# Side-chain swaps in a minibinder against a Campylobacter isomerase

An arginine stands on a helix of N-(5'-phosphoribosyl)anthranilate isomerase from Campylobacter, in a site that also holds glutamates, lysines and several hydrophobic side chains. An 85-residue helical minibinder is modelled against this site. Every structure and binding outcome here comes from computation, and none from measurement.

Target sequence: MLKLKICGIKDEKNAKDLAFLNIDFFGLIFAKSPRRVSLEQARNLSAIFHEKDKKVVGVFVDENLEQILRCIKEAKLDGIQIYRTITKEEFEILKVQNVFVWQVISVENSLDLKSEIFANLVLFDAKGILKGGNGISFDWTLLGSYTKDFILAGGIGLDNVHKAVKTGAKILDLNSKLEDEKGLKDINKIKQILKELKK

Starting binder: SDNFTDEEREELEEQIVALIRERFPNKRIAYAAIAVLVFAPEKIKRRYLRLYKDGKYDELVRLLNEAGRQFMRDYERREGRPPSQ

The two are predicted to dock like this:
């Protein structure tokens, strides 16, 4: 069954409104980003989502294990999404913490899966100037060769959500395409995505 | 008592992590010890921080090594399989 993630939550009112929606995962960004949260913000946001039995995912780029574990503890993260390569040893420690791991693969022209991947799921995102949140999509026909469950991110919005579903992704990760001009999640756009997915 | 400010705790924890990375020959046990340090209950964490501040590095390393090994044994028991390389 298809699940949804909304990434880049930074505002408590936004989180309260979103927590009522049929969304499974909410992303908090700890790496450098316009959408970065402090530990205090993350604690407050995580509490809001957990009150509604939602899963909270911490987003990391090149943070070391100690930094990641601190965020997991303080924000009570259910999982992590990370751009640097997770090692086997790190994955084992995260499994002990009952924290799922999503390994990001940034896609430009091919699925570069040269190294062994230690994660619960791979997240395919469009390669851009930023790590995530670029508002662009890669050629999703490249995914036809990937036979495992995966998460799809990068430029998903109303104009392509049905095409995104057809990739067979287990989770769709939504971010910048569903924001207002101030970088807050547009509740109405998200509700419209949910209506389209019910069809 | 051994009340550290948040800034003192963070700095001492970083120093202890550096000590773990320096002294632990097994990477899996080192990472487990780091997790033990981060998730330690307040009283146990204050003990680790005090040992480091007092220069009792050998005792601290011994405690963290044993705690890291126990952390991995508990994981193996829960999952029913041995840890892998």
């Amino acid at each position: 069954m298809l699940k949804l993630k909304i990434c880049g939550i930074k505002d408590e009112k936004n989180a309260k409104d979103l927590a009522f929606l049929n969304i499974d995962f909410f992303g908090l960004i700890f790496a450098k980003s316009p959408r970065r949260v402090s530990l205090e913000q993350a604690r407050n946001l995580s509490a809001i989502f957990h009150e509604k039995d939602k899963k909270v995912v911490g987003v990391f780029v090149d943070e070391n294990l100690e930094q990641i574990l601190r965020c997991i503890k303080e924000a009570k993260l259910d999982g992590i999404q990370i751009y640097r390569t997770i090692t086997k040893e790190e994955f084992e420690i995260l499994k002990v913490q009952n924290v799922f791991v999503w390994q990001v693969i940034s896609v430009e022209n091919s699925l570069d899966l040269k190294s062994e991947i230690f994660a619960n799921l791979v997240l395919f995102d469009a390669k851009g100037i930023l790590k995530g949140g670029n508002g662009i999509s890669f050629d999703w026909t490249l995914l036809g060769s990937y036979t495992k469950d995966f998460i799809l991110a990068g430029g998903i919005g109303l104009d392509n959500v049905h095409k995104a579903v057809k990739t067979g992704a287990k989770i769709l990760d939504l971010n910048s395409k569903l924001e207002d001009e101030k970088g807050l999640k547009d509740i109405n756009k998200i509700k419209q995505i949910l209506k389209e997915l019910k069809k | 008592s051994d009340n550290f400010t948040d800034e003192e705790r963070e700095e001492l924890e970083e120093q202890i992590v550096a000590l773990i990375r320096e002294r632990f020959p097994n990477k899996r046990i080192a990472y487990a010890a780091i997790a033990v340090l981060v998730f330690a209950p307040e009283k146990i964490k204050r003990r680790y921080l005090r040992l480091y501040k007092d220069g009792k590095y050998d005792e601290l390393v011994r405690l963290l090594n044993e705690a890291g090994r126990q952390f991995m044994r508990d994981y193996e028991r829960r999952e029913g399989r041995p840890p892998s390389q």

That arginine is the target's R70. All swaps are in the binder, and each variant is built on and compared with the running best, initially the starting binder.

## 1. V17K

V17, on binder helix 1, rests against the target's E66. In the prediction, V17K appears to compromise binding severely. The lysine cannot be placed with confidence, so contacts offer no explanation, but a nearby opposite charge is evidently no guarantee of a gain.

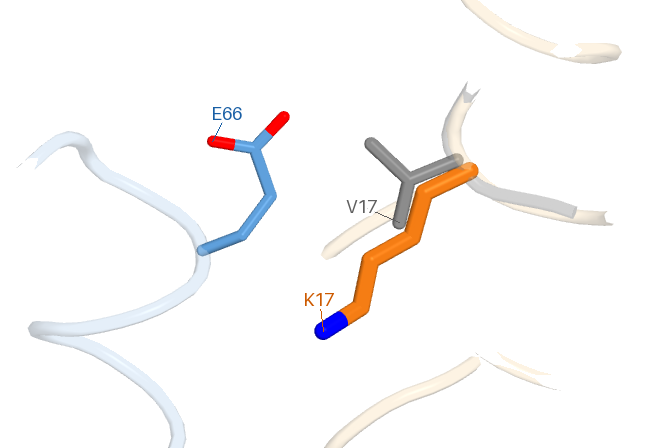
V17K beside target E66, with the old side chain in gray, the new one in orange and the target in blue. These views use one predicted model apiece and draw its polar contacts as dashes; the description keeps to bonds found in a majority of the models.

## 2. Y31D

Y31, on binder helix 2, lies across target L65, E89, E90 and I93. The Y31D variant is predicted to bind less avidly than the running best. Aspartate keeps only L65 and I93, and its charge probably suits neither these hydrophobic neighbours nor the nearby glutamates.

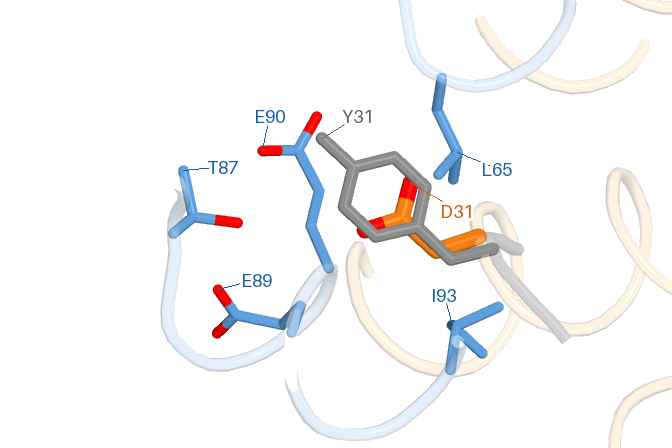
Y31D with target L65, E89, E90 and I93.

## 3. Y75R

Y75, on binder helix 4, touches target V96. The modelled complex bearing Y75R is likely looser than with the running best. Arginine still reaches V96, but binder R78 loses its hydrogen bond to that residue's backbone. A charged group may be a poor partner for the valine.

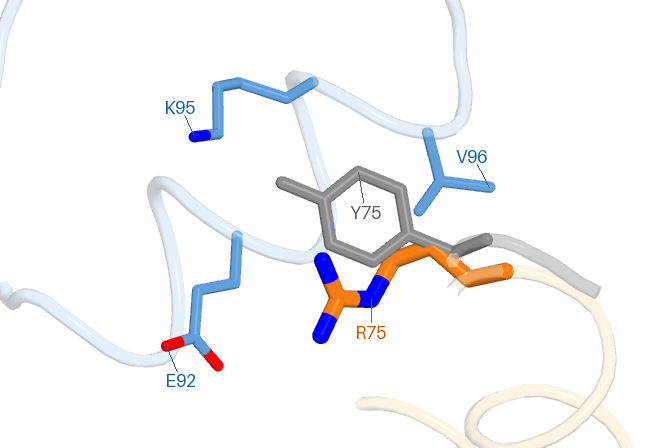
Y75R with target E92, K95 and V96.

## 4. R28N/R78V

On binder helix 2, R28 leans on target E89 and forms a salt bridge with E92; on helix 4, R78 bonds to the target's V96 backbone. For R28N/R78V, predicted affinity is far lower. N28 only grazes E89 and I93, and V78 has no lasting contact. Both replacements seem too short, though their shares of the loss cannot be separated.

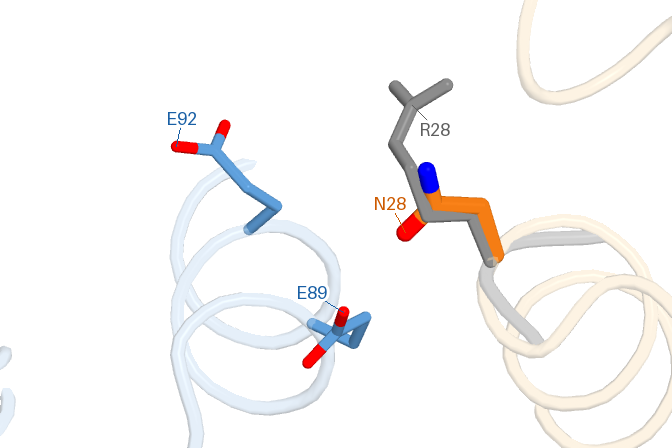
R28N with target E89 and E92.

## 5. Y31N

Binder Y31 spans target L65, E89, E90 and I93. Under Y31N, the interface is expected to weaken. Asparagine keeps L65 and I93 and bonds to the E89 backbone, while binder R78 loses its hydrogen bond. Since asparagine is neutral, the trouble it shares with aspartate may be polarity beside hydrophobic residues.

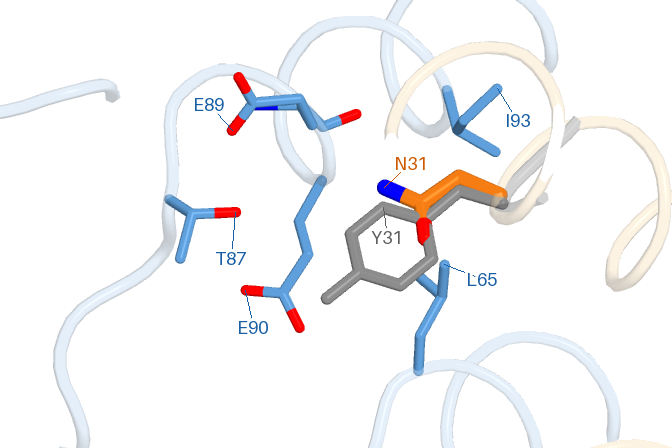
Y31N with target L65, E89, E90 and I93.

## 6. R28Q/V38L

Binder R28 meets target E89 and E92, while V38, also on helix 2, sits against target L69 and K73 and makes a backbone hydrogen bond to K73. If we introduce R28Q/V38L, we see looser predicted binding.

Q28 touches E89 and bonds to its backbone but lacks the E92 salt bridge. L38 contacts L69 and R70, leaving K73. Binder R21 and E79 gain salt bridges to target E66 and K95, while binder E10 loses its bridge to R70 and R78 its hydrogen bond. Either swap could be responsible.

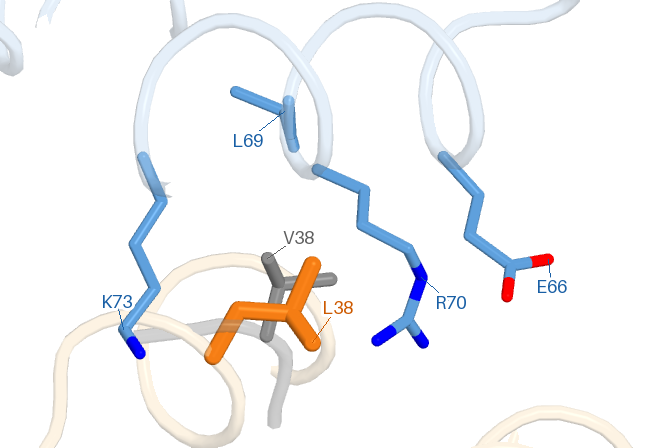
V38L with target E66, L69, R70 and K73.

## 7. E14D

E14, on binder helix 1, only brushes target E66. In the prediction, E14D appears to boost binding, and this variant becomes the running best. D14 forms a salt bridge with target R70, and binder R21 gains one with E66. The charge is unchanged, so the shorter side chain probably just positions its carboxylate better.

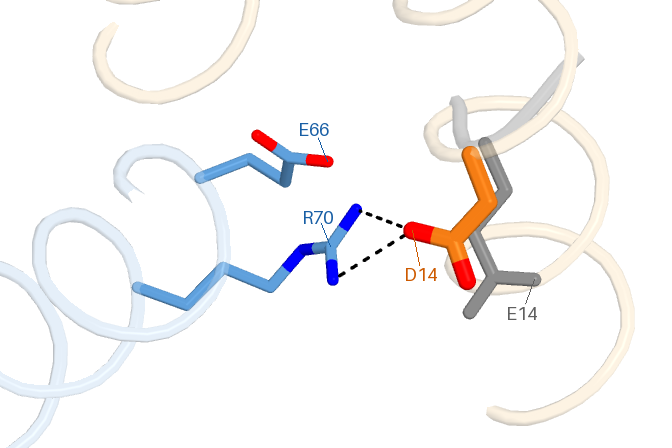
E14D with target E66 and R70.

## 8. R28E

Binder R28 pairs with target E92. The R28E variant is predicted to bind less avidly than the running best. The salt bridge disappears, and E28 scarcely reaches target E89. This single swap suggests that the acidic patch prefers a positive partner, consistent with both paired swaps that remove R28.

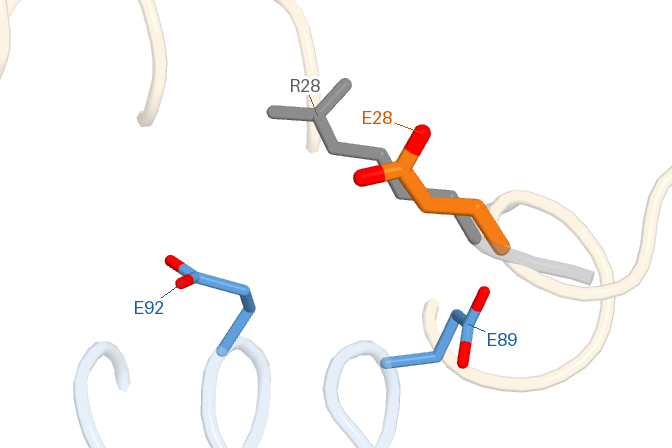
R28E with target E89 and E92.

## 9. E10L/Y31A

E10, on binder helix 1, forms a salt bridge with target R70, and binder Y31 covers target L65, E89, E90 and I93. The modelled complex bearing E10L/Y31A is likely tighter, so both swaps join E14D in the running best.

L10 lies against R70, and A31 against I93. Binder I34 gains contact with L65 and V38 with target E66, although binder F39 loses target I72. A small nonpolar residue may let helix 2 settle differently, and leucine may suit arginine's hydrocarbon stem, but neither swap is tested alone.

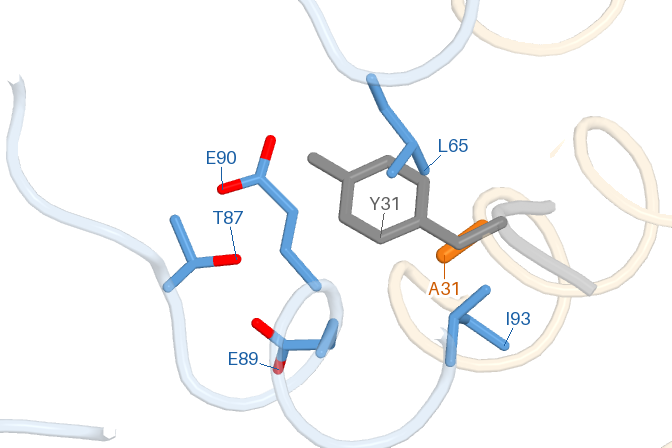
Y31A with target L65, E89, E90 and I93.

## 10. L10Q/R78Y

Binder L10 touches target R70, and binder R78 bonds to the target's V96 backbone. For L10Q/R78Y, computed affinity is lower than for the running best. Q10 still touches R70, whereas Y78 finds no stable partner. That points toward the loss of R78, without clearing L10Q.

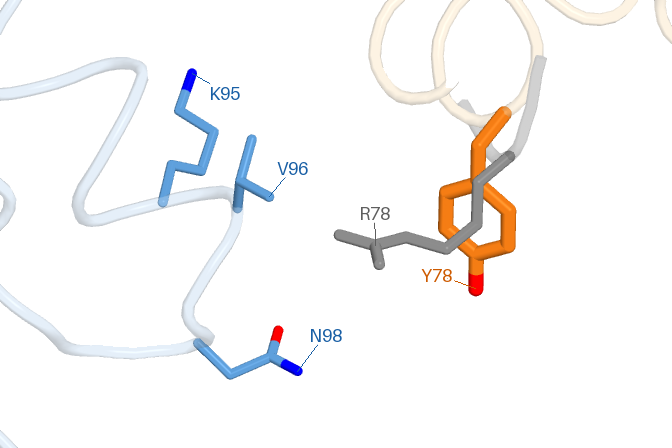
R78Y with target K95, V96 and N98.

## 11. E13H

E13, on binder helix 1, makes a salt bridge with target R70. Under E13H, the interface is expected to become much weaker. Histidine instead touches and hydrogen-bonds to target E66. Binder L10 and V38 lose R70, and binder R21 loses its E66 bridge, suggesting that E13's charge pair holds neighbouring contacts in place.

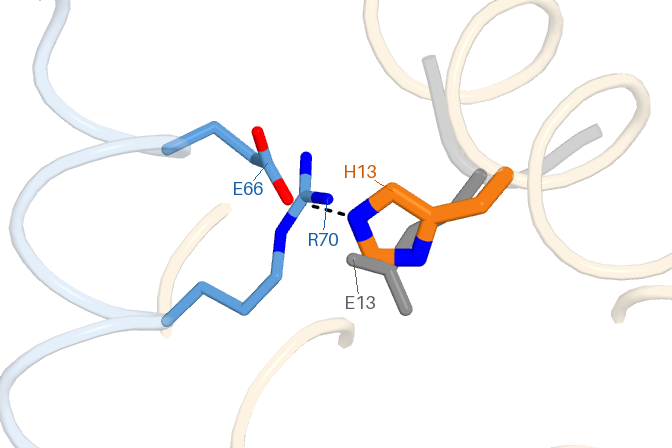
E13H with target E66 and R70.

## 12. K27P/I34L

On binder helix 2, K27 rests on target E89, and I34 on target L65 and E66. With K27P/I34L, we see far looser predicted binding. P27 keeps E89 and L34 keeps L65, but both L34 and binder V38 lose E66. Proline may strain the helix, or leucine may fit less well than isoleucine; the pair leaves this open.

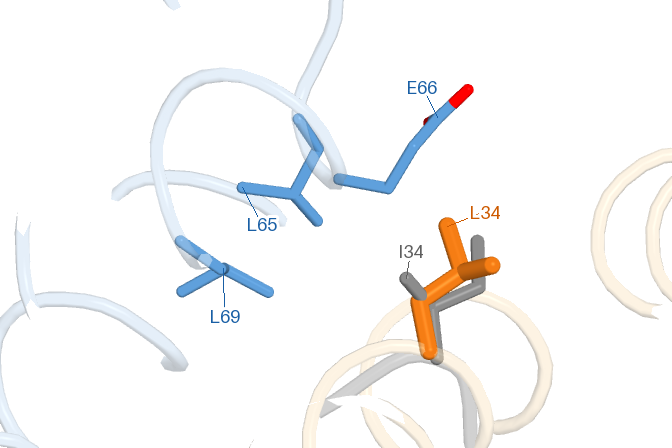
I34L with target L65, E66 and L69.

## 13. L10M/Y75S

Binder L10 and Y75 touch target R70 and V96, respectively. In the prediction, L10M/Y75S appears neutral, and neither swap is kept. Both new residues retain those partners, while binder R78 loses its bond to V96. Unless the swaps offset each other, neither that bond nor the tyrosine ring seems essential in this setting.

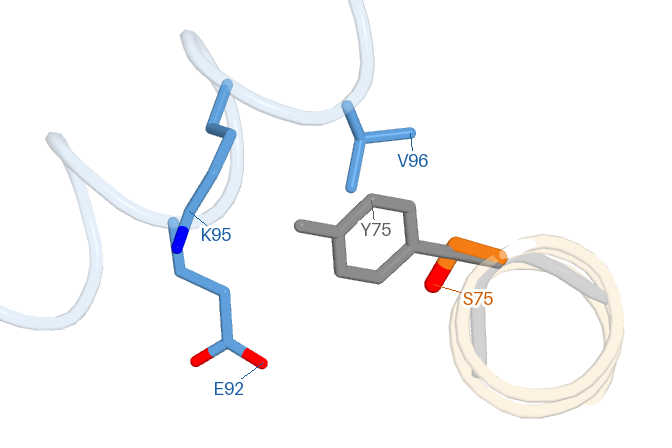
Y75S with target E92, K95 and V96.

## 14. F71M

F71, on binder helix 4, presses against target V96. The F71M variant is predicted to bind more avidly and becomes the running best. Methionine keeps V96, while binder A31, M72 and Y75 gain contacts with target E89, V96 and K95, respectively. Binder E76 also no longer sits close to the like-charged target E92. A flexible chain in place of a rigid ring plausibly lets its neighbours fit better.

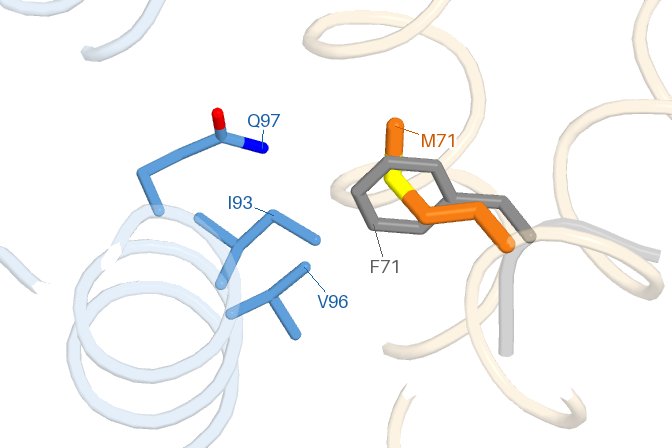
F71M with target I93, V96 and Q97.

## 15. V38Y

Binder V38 now nestles among target E66, L69 and R70, with its backbone bond to K73. The modelled complex bearing V38Y is likely looser than with the running best. Tyrosine keeps the three neighbours but loses the bond, and a new salt bridge from binder R9 to target E74 does not compensate. The variant containing V38L loses the same bond, so extra bulk may hold the backbone away.

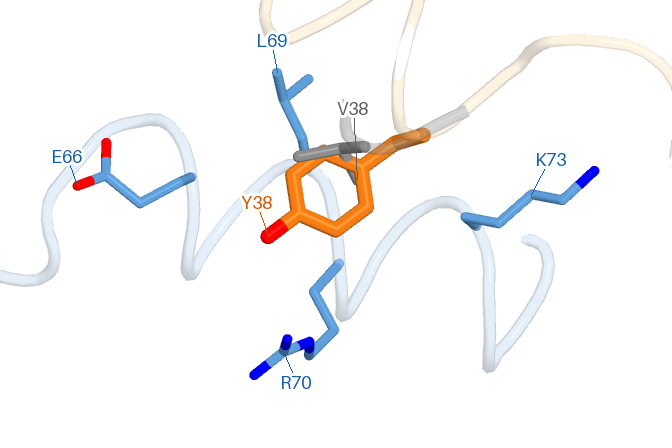
V38Y with target E66, L69, R70 and K73.

## 16. Y75I

Binder Y75 now reaches target E92, K95 and V96. For Y75I, predicted affinity is lower than for the running best. Isoleucine retains only V96; binder M71 loses V96 and M72 loses E92, although binder R81 gains a bridge to E92. Since serine is tolerated in an earlier pair, branching near the backbone or the changed setting around M71 may matter more than size.

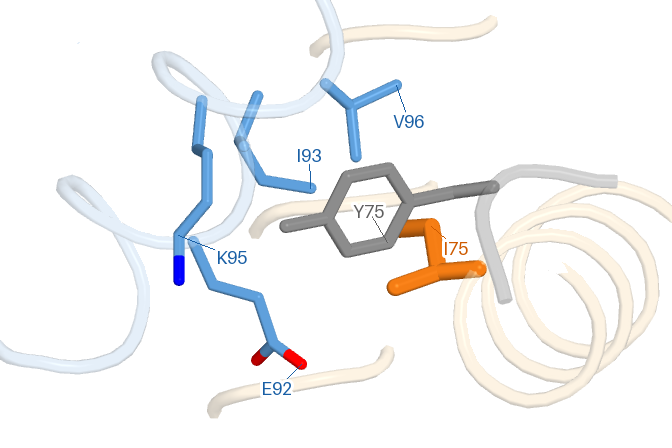
Y75I with target E92, I93, K95 and V96.

## What this target wants

The overall best is variant 14, carrying E10L/E14D/Y31A/F71M, and it is predicted to bind far better than the start.

Final binder: SDNFTDEERLELEDQIVALIRERFPNKRIAAAAIAVLVFAPEKIKRRYLRLYKDGKYDELVRLLNEAGRQMMRDYERREGRPPSQ

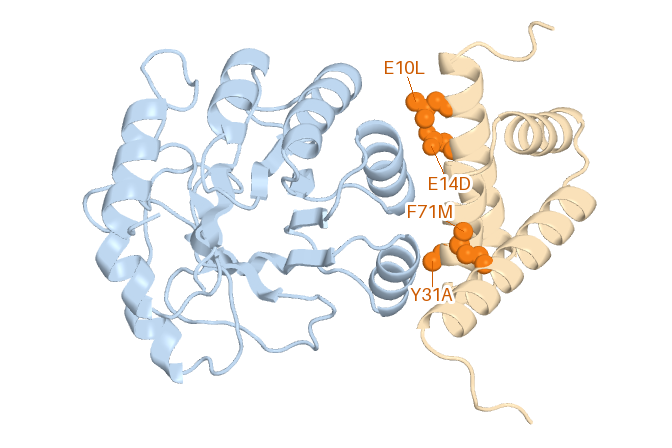
The final complex, with the target in pale blue, the binder in pale orange and side chains that differ from the start as orange spheres.

On binder helix 1, the predictions favor acids at 13 and 14 facing target R70, with aspartate preferred at 14. L10 lies along that arginine, while V17 and R21 meet target E66.

On helix 2, they favor a positive R28 opposite target E92, with hydrophobic I34, V38 and F39 along the target helix from L65 to K73. Alanine suits position 31, at least alongside L10. On helix 4, they favor flexible M71 and broad Y75 around target V96, with R78 reaching the K95 and V96 backbone and N98.

The predictions argue against lysine at binder position 17, small polar residues at 31, extra bulk at 38, arginine or isoleucine at 75, and the K27P/I34L pair. They also disfavor giving up the charge pairs made by E13 and R28, even where new contacts appear in exchange.